# Designing a minibinder for a clostridial SpoVG family protein

Target, a SpoVG family protein from Clostridia: MTQNTTFKGNKNNNQKRKLPYIKVRIDKLVDVDDCNTKAFANVTVGGAVAIHGIRVMNSRKGLFVAMPASNYVDENGETKFSEIAHPISKEVRDLLNSKVMEAYHQALDEQQSEDESENMSEDESESFTQSM

Starting binder: DRRLLEVLRIGANDLFAYAQFRRYEGDISEEDYRRLLEPFEALATAAGKLQRFYDENRDRRGFDEAEYRRLLQNARDAFRDFMRVVDRIEQ

The predicted pose of the binder on its target:
């Protein structure tokens, strides 16, 4: 009857401990009107893999983190797209998005401490057709 | 004009990024993503053909205005077709 006393409670808190360390560096803030890309980021995952070409982008539904992709022109002159890298679990995806957005806002604050929102100088037209 | 070509090309890349994001988030199904991909690649193709035409005719020798207008109309049609699919998915 003594061997059962060794089980003291095994808790499943390892999900947070299994998340990779994510380090983000904003390479460039894009300050161009009519451009949906707002920043370029470098992301290091687990201190082992660096992912370039990550972007903070604008959309009708707000800002989002875009993973890198490539394109090429095939033998028929048609443009094809392919994915390069993306997080495969929701927990890592949410963490990466959060870290990139945090770094983006910090970079904005450092660049322009008193630049207020552009609330008066332009009509608010939030659609794909605004790219004229 | 170079600016128009860049806007068309940038638009297609932006939409690919957004579609990938929505797919990863589970907001659109694999089937809808595949249906979106074809018109998206058609749009990117039309934009690329415009860019190539512009690059090959920068010195204006032998400029074929009818060909330019045809390529531009194809890009506009591809964009309209793509947005129609986007609108259906966004419902």

All structures and all changes in binding described here were predicted by computation, and none was checked by experiment.

## Binder helix 1 and the target's Ser59 to Arg93 region

In round 1, Tyr18Glu was predicted to stabilize the complex greatly, and it replaced the starting design as the baseline, the best design so far. Like the tyrosine, Glu18 lay against the target's Ser59 and Phe64. Binder Arg22 and Tyr24 gained packing against target Lys61 and Met67 respectively, while binder Phe16 left Ala69. An acid may suit the neighbouring basic loop, which carries Arg60 and Lys61, although Glu18 formed no salt bridge.

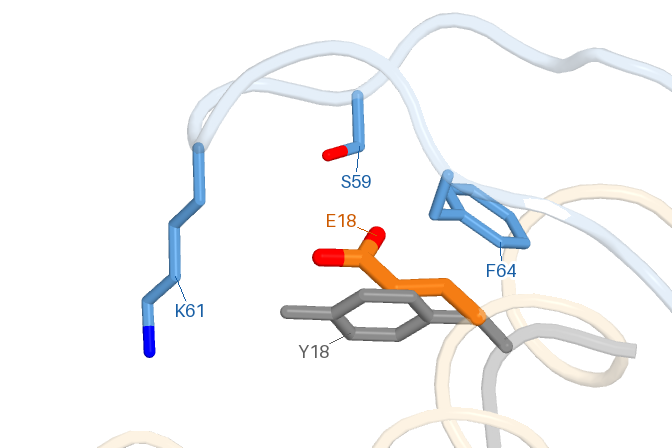
Tyr18Glu near Ser59, Lys61 and Phe64, with the old side chain gray, the new one orange and target residues blue. In every panel, a dashed line is a polar contact in that particular model; the text follows the consensus of the predictions, so the two can differ.

Round 2, Glu18Lys/Glu25Pro, gave a much poorer predicted binder that could not be placed reliably on the target. Lys18 reversed the charge beside the basic loop. Proline removed Glu25's salt bridge to target Arg93 and tends to disrupt helices. Either could have been responsible.

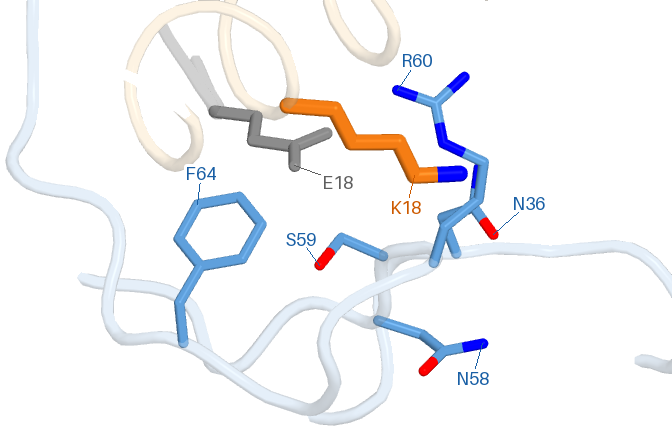
Glu18Lys laid onto the earlier pose, with target Asn36, Asn58, Ser59, Arg60 and Phe64.

Ala17Tyr/Tyr24Asp, in round 3, was predicted to destabilize the complex severely, leaving its arrangement uncertain. Ala17 had fitted against target Phe64, where a large ring may have lacked room. Tyr24 had packed against Met67 and His86 and hydrogen-bonded to Glu83 and, through a backbone bond, to Arg93. A short aspartate probably could not span that site.

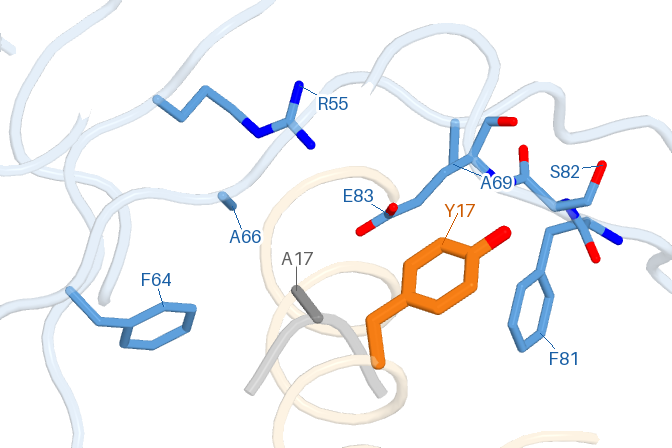
Ala17Tyr among target Arg55, Phe64, Ala66, Ala69, Phe81, Ser82 and Glu83.

Round 4 combined Phe21Tyr/Arg22Ile/Arg23Ser/Glu25Ala, a far poorer predicted binder with no dependable binding geometry. Phe21 had rested on target Phe64, and Arg22 on the like-charged Lys61. Losing the salt bridges from Arg23 to target Glu83 and from Glu25 to Arg93 plausibly outweighed any relief of repulsion.

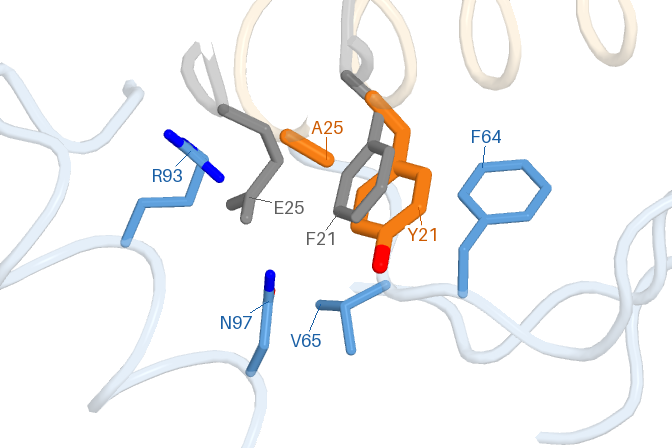
Phe21Tyr and Glu25Ala with target Phe64, Val65, Arg93 and Asn97.

In round 5, Glu25Arg/Ala44Glu/Arg52Ala/Glu90Ser was predicted to destabilize the complex strongly, and no trustworthy structure emerged. The mutations removed the acids paired with target Arg93 and Arg60, and put a charge where Ala44 had met Thr79. Arg52 had only grazed Val73 and Gly77, making it a less likely cause.

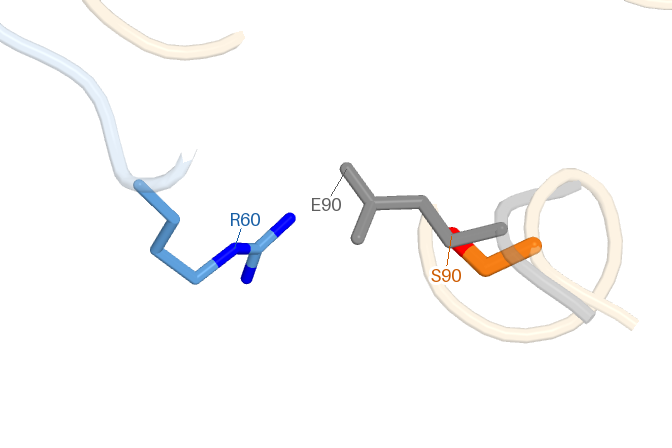
Glu90Ser laid onto the earlier pose beside target Arg60.

Round 6 tested Phe21Tyr alone, which made a poorer predicted binder. The ring still packed against target Phe64, and binder Glu25 even gained a hydrogen bond to Asn97. These contacts did not explain the decline.

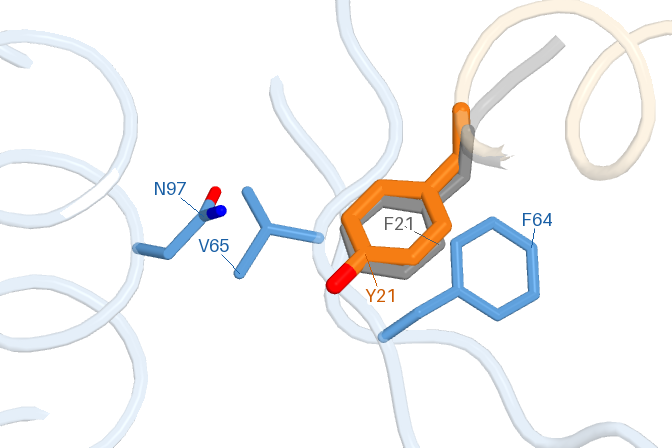
Phe21Tyr with target Phe64, Val65 and Asn97.

Ala17Gly/Glu90Ile followed in round 7 and was predicted to destabilize the complex sharply, with the binder's position unresolved. Glycine removed the methyl group touching target Phe64 and generally loosens helices. Isoleucine could not replace Glu90's salt bridge to Arg60.

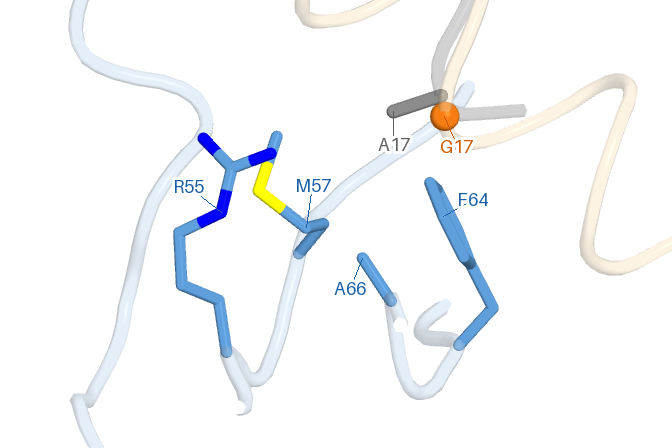
Ala17Gly among target Arg55, Met57, Phe64 and Ala66.

With Glu25Lys, round 8 produced a much poorer predicted binder. Glu25 had paired with target Arg93 despite the nearby Asp94, whereas lysine only brushed Arg93. New packing between binder Tyr24 and Arg93 did not compensate. This single mutation suggested that attraction to Arg93 mattered more than repulsion from Asp94, and that losing Glu25 had contributed in rounds 2, 4 and 5.

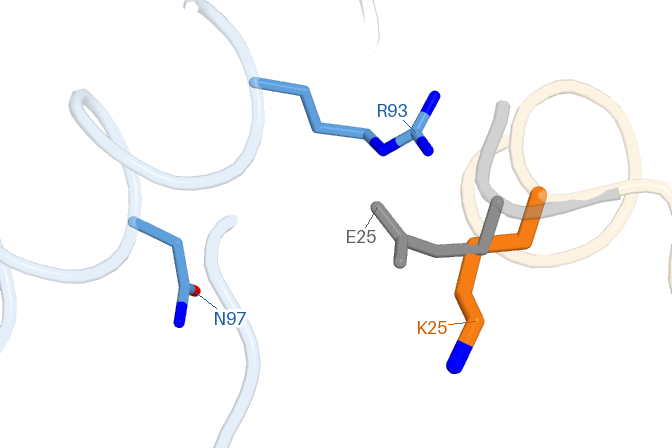
Glu25Lys beside target Arg93 and Asn97.

In round 9, Gln20Met/Phe21Tyr was predicted to destabilize the complex. Gln20 had scarcely reached target Ala69 and Glu83, while methionine packed against Met67 and Glu83, and Tyr21 stayed on Phe64. Among other shifts, binder Asp14 gained a salt bridge to Arg55, but Ala17 left Phe64, Glu18 left Ser59 and Tyr24 left Met67. Methionine seemed to trade contacts with its neighbours without offsetting Phe21Tyr.

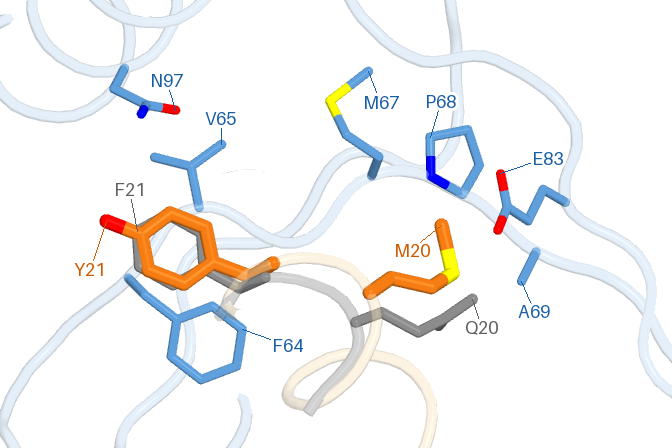
Gln20Met and Phe21Tyr with target Phe64, Val65, Met67, Pro68, Ala69, Glu83 and Asn97.

## The periphery and binder helix 2

Round 10, Asn13Glu/Arg35Glu, gave a better predicted binder and became the baseline. Neither position touched the target steadily before or after, but binder Glu90 gained a salt bridge to target Lys61. A more negative binder may have complemented the target's basic residues at a distance, though the two mutations were not separated.

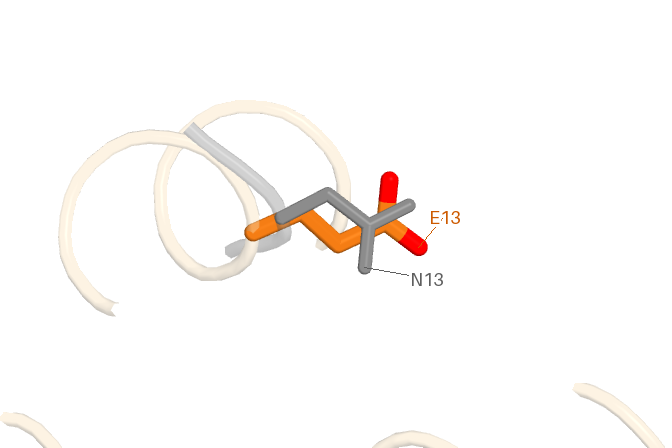
Asn13Glu, with no target residue close enough to be drawn.

Glu41Asn, in round 11, was predicted to destabilize the complex greatly. Glu41 had lain along target Lys80 and Phe81 and hydrogen-bonded to the Phe81 backbone. The shorter, neutral asparagine packed only against Thr79. Binder Ala17, Tyr24 and Leu37 also lost packing, suggesting that glutamate's reach to this strand helped seat both helices.

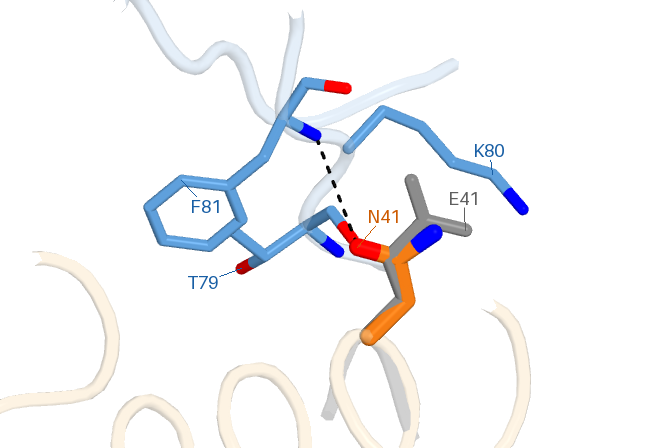
Glu41Asn beside target Thr79, Lys80 and Phe81.

In round 12, Lys49Phe left the predicted stability of the complex about the same and was not kept. Phenylalanine packed against target Gly77, which lysine had only skimmed, and binder Arg52 gained a hydrogen bond to that glycine's backbone. Extra contact at this edge apparently offered little.

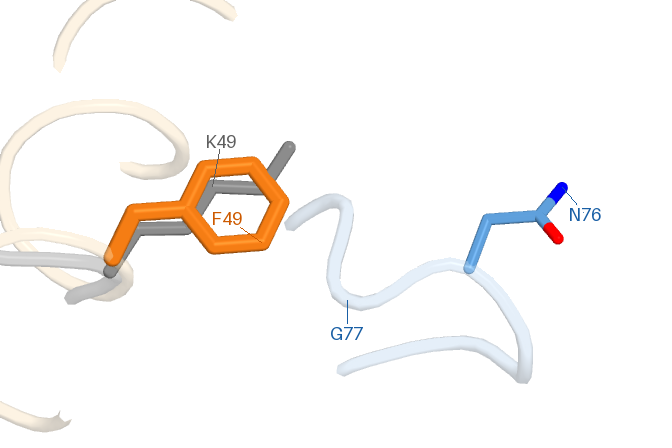
Lys49Phe near target Asn76 and Gly77.

Round 13 introduced Tyr24Asp/Ala44Met/Lys49Phe/Arg61Gly, a far poorer predicted binder whose placement was unreliable. Binder Arg61 had lacked a steady target contact, Ala44 had touched Thr79, and Lys49Phe had been neutral alone. Suspicion fell on Tyr24Asp, shared with round 3, which removed the ring lying against target Met67, Glu83 and His86, but it was never isolated.

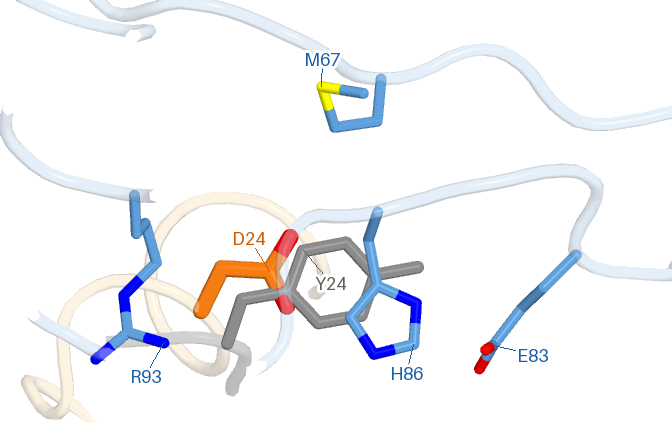
Tyr24Asp laid onto the earlier pose, with target Met67, Glu83, His86 and Arg93.

## The patch around target Phe64

In round 14, Phe21Met was predicted to destabilize the complex strongly. Methionine still touched target Phe64, but binder Glu18 lost both Ser59 and Phe64, and Gln20 lost Phe81. Binder Phe16 and Ala44 gained packing against Ala69 and Phe81 respectively. A rigid aromatic ring may hold helix 1 in place better than a flexible chain.

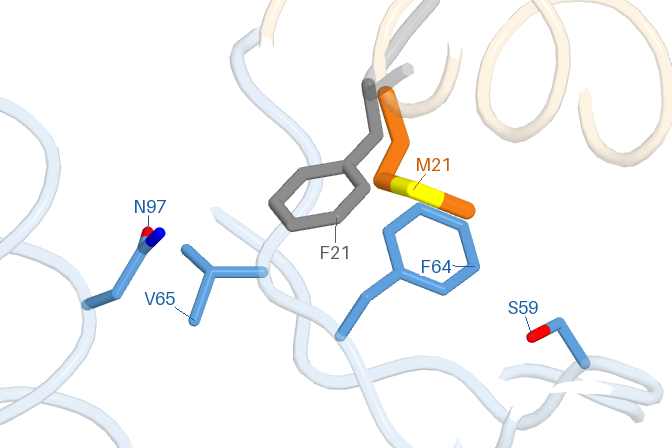
Phe21Met with target Ser59, Phe64, Val65 and Asn97.

Phe16Leu/Ala17Met/Phe21Tyr/Glu25Tyr made round 15 a much poorer predicted binder, and the binder shifted on the target. Position 16 lost target Phe81, Met17 moved from Phe64 to Phe81, and Tyr25 met Phe64 instead of pairing with Arg93. Tyr21 settled among Arg55, Met57, Ala66, Ala69 and Phe81, hydrogen-bonding to the Ala69 backbone. This new niche apparently could not repay the lost anchors, which included binder Glu41's packing against Phe81.

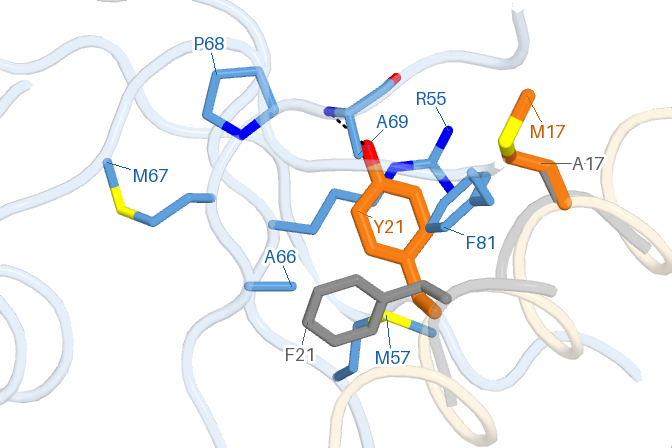
Phe21Tyr and Ala17Met, with the old binder laid onto the new pose, among target Arg55, Met57, Ala66, Met67, Pro68, Ala69 and Phe81.

Round 16, Asp14Gln/Ala17Val/Phe21Ser/Arg22Tyr, was predicted to destabilize the complex severely and also moved the binder. Gln14 kept the hydrogen bond to target Asn36 but lost Met57, which Val17 now touched along with Phe64. Ser21 remained against Phe64 and Tyr22 against Lys61. Binder Glu18 slid from Phe64 toward Arg60, and Tyr24 left Met67. Enlarging position 17 while shrinking position 21 may have tilted the helix.

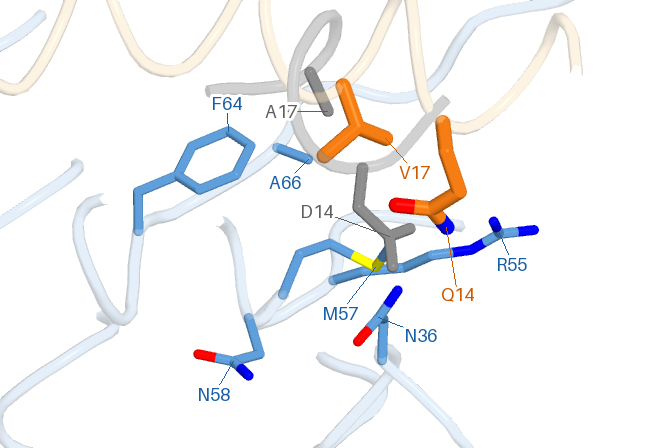
Ala17Val and Asp14Gln with target Asn36, Arg55, Met57, Asn58, Phe64 and Ala66.

## The target strand from Thr79 to Phe81

In round 17, Phe21Tyr/Leu37Met/Glu41Ala/Ala44Gly gave a poorer predicted binder. Tyr21 stayed on target Phe64, but position 37 lost Phe81, as did binder Phe16 and Gln20. Ala41 gave up glutamate's hydrogen bond and only grazed Thr79 and Phe81, while Gly44 exchanged packing for a backbone hydrogen bond to Thr79. That bond, and a new one from Glu18 to Ser59, may have limited the cost of uncovering Phe81.

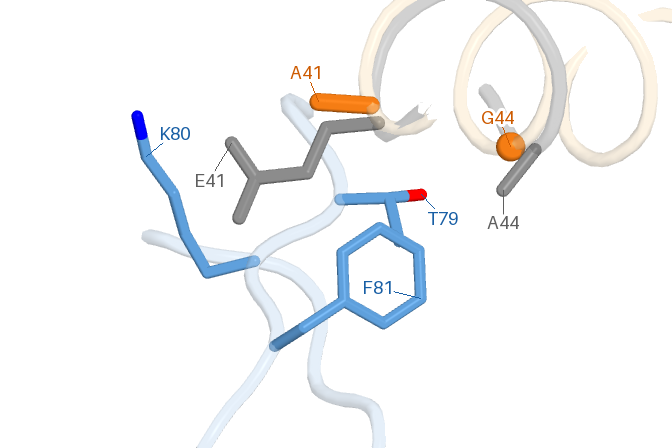
Glu41Ala and Ala44Gly beside target Thr79, Lys80 and Phe81.

Round 18, Leu8Arg/Phe21Tyr/Phe40Tyr/Ala44Met, was predicted to stabilize the complex and became the baseline. Tyr40 packed against target Phe81, which Phe40 had hardly reached, and Met44 presented a larger side chain to Thr79. Tyr21 remained on Phe64, position 8 still had no steady contact, and binder Glu90 lost its salt bridge to Lys61. Since Phe21Tyr alone had been unfavourable on an earlier baseline, fuller coverage of the strand was a plausible source of the gain, but no single mutation could be credited.

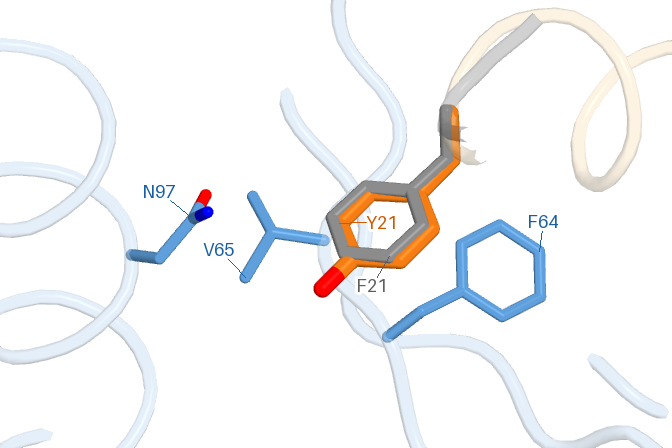
Phe21Tyr with target Phe64, Val65 and Asn97.

## The interface as a whole

The best design came from round 18 and carried Leu8Arg/Asn13Glu/Tyr18Glu/Phe21Tyr/Arg35Glu/Phe40Tyr/Ala44Met. It was a far better predicted binder than the starting design, with a confidently modelled interface.

Its sequence: DRRLLEVRRIGAEDLFAEAQYRRYEGDISEEDYRELLEPYEALMTAAGKLQRFYDENRDRRGFDEAEYRRLLQNARDAFRDFMRVVDRIEQ

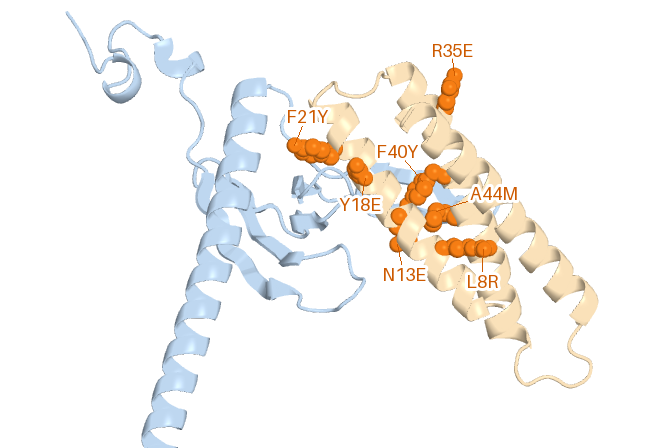
The whole final complex, with the target pale blue, the binder pale orange and side chains that differ from the start as orange spheres.

On binder helix 1, the predictions favored glutamate at position 18 beside the target's basic loop, an aromatic ring at 21 against Phe64, and glutamate at 25 facing Arg93. With less direct evidence, they favored keeping Ala17 small and Tyr24 against Met67, Glu83 and His86. The best design also retained Asp14 bonded to target Asn36 and Arg23 paired with Glu83.

On helix 2, they favored Glu41 reaching target Lys80 and the Phe81 backbone. In the best design, binder Phe16, Gln20, Leu37 and Tyr40 packed against Phe81, while Met44 and Thr45 covered Thr79 and Glu78. Acids at positions 13 and 35 were favored as a pair, without direct contact.

The predictions argued against a positive charge at 25, a shorter side chain at 41 and a non-aromatic residue at 21. Combinations that replaced Ala17 or Tyr24, or removed Glu90 opposite target Arg60, also fared badly, and added packing at Gly77 brought no predicted benefit.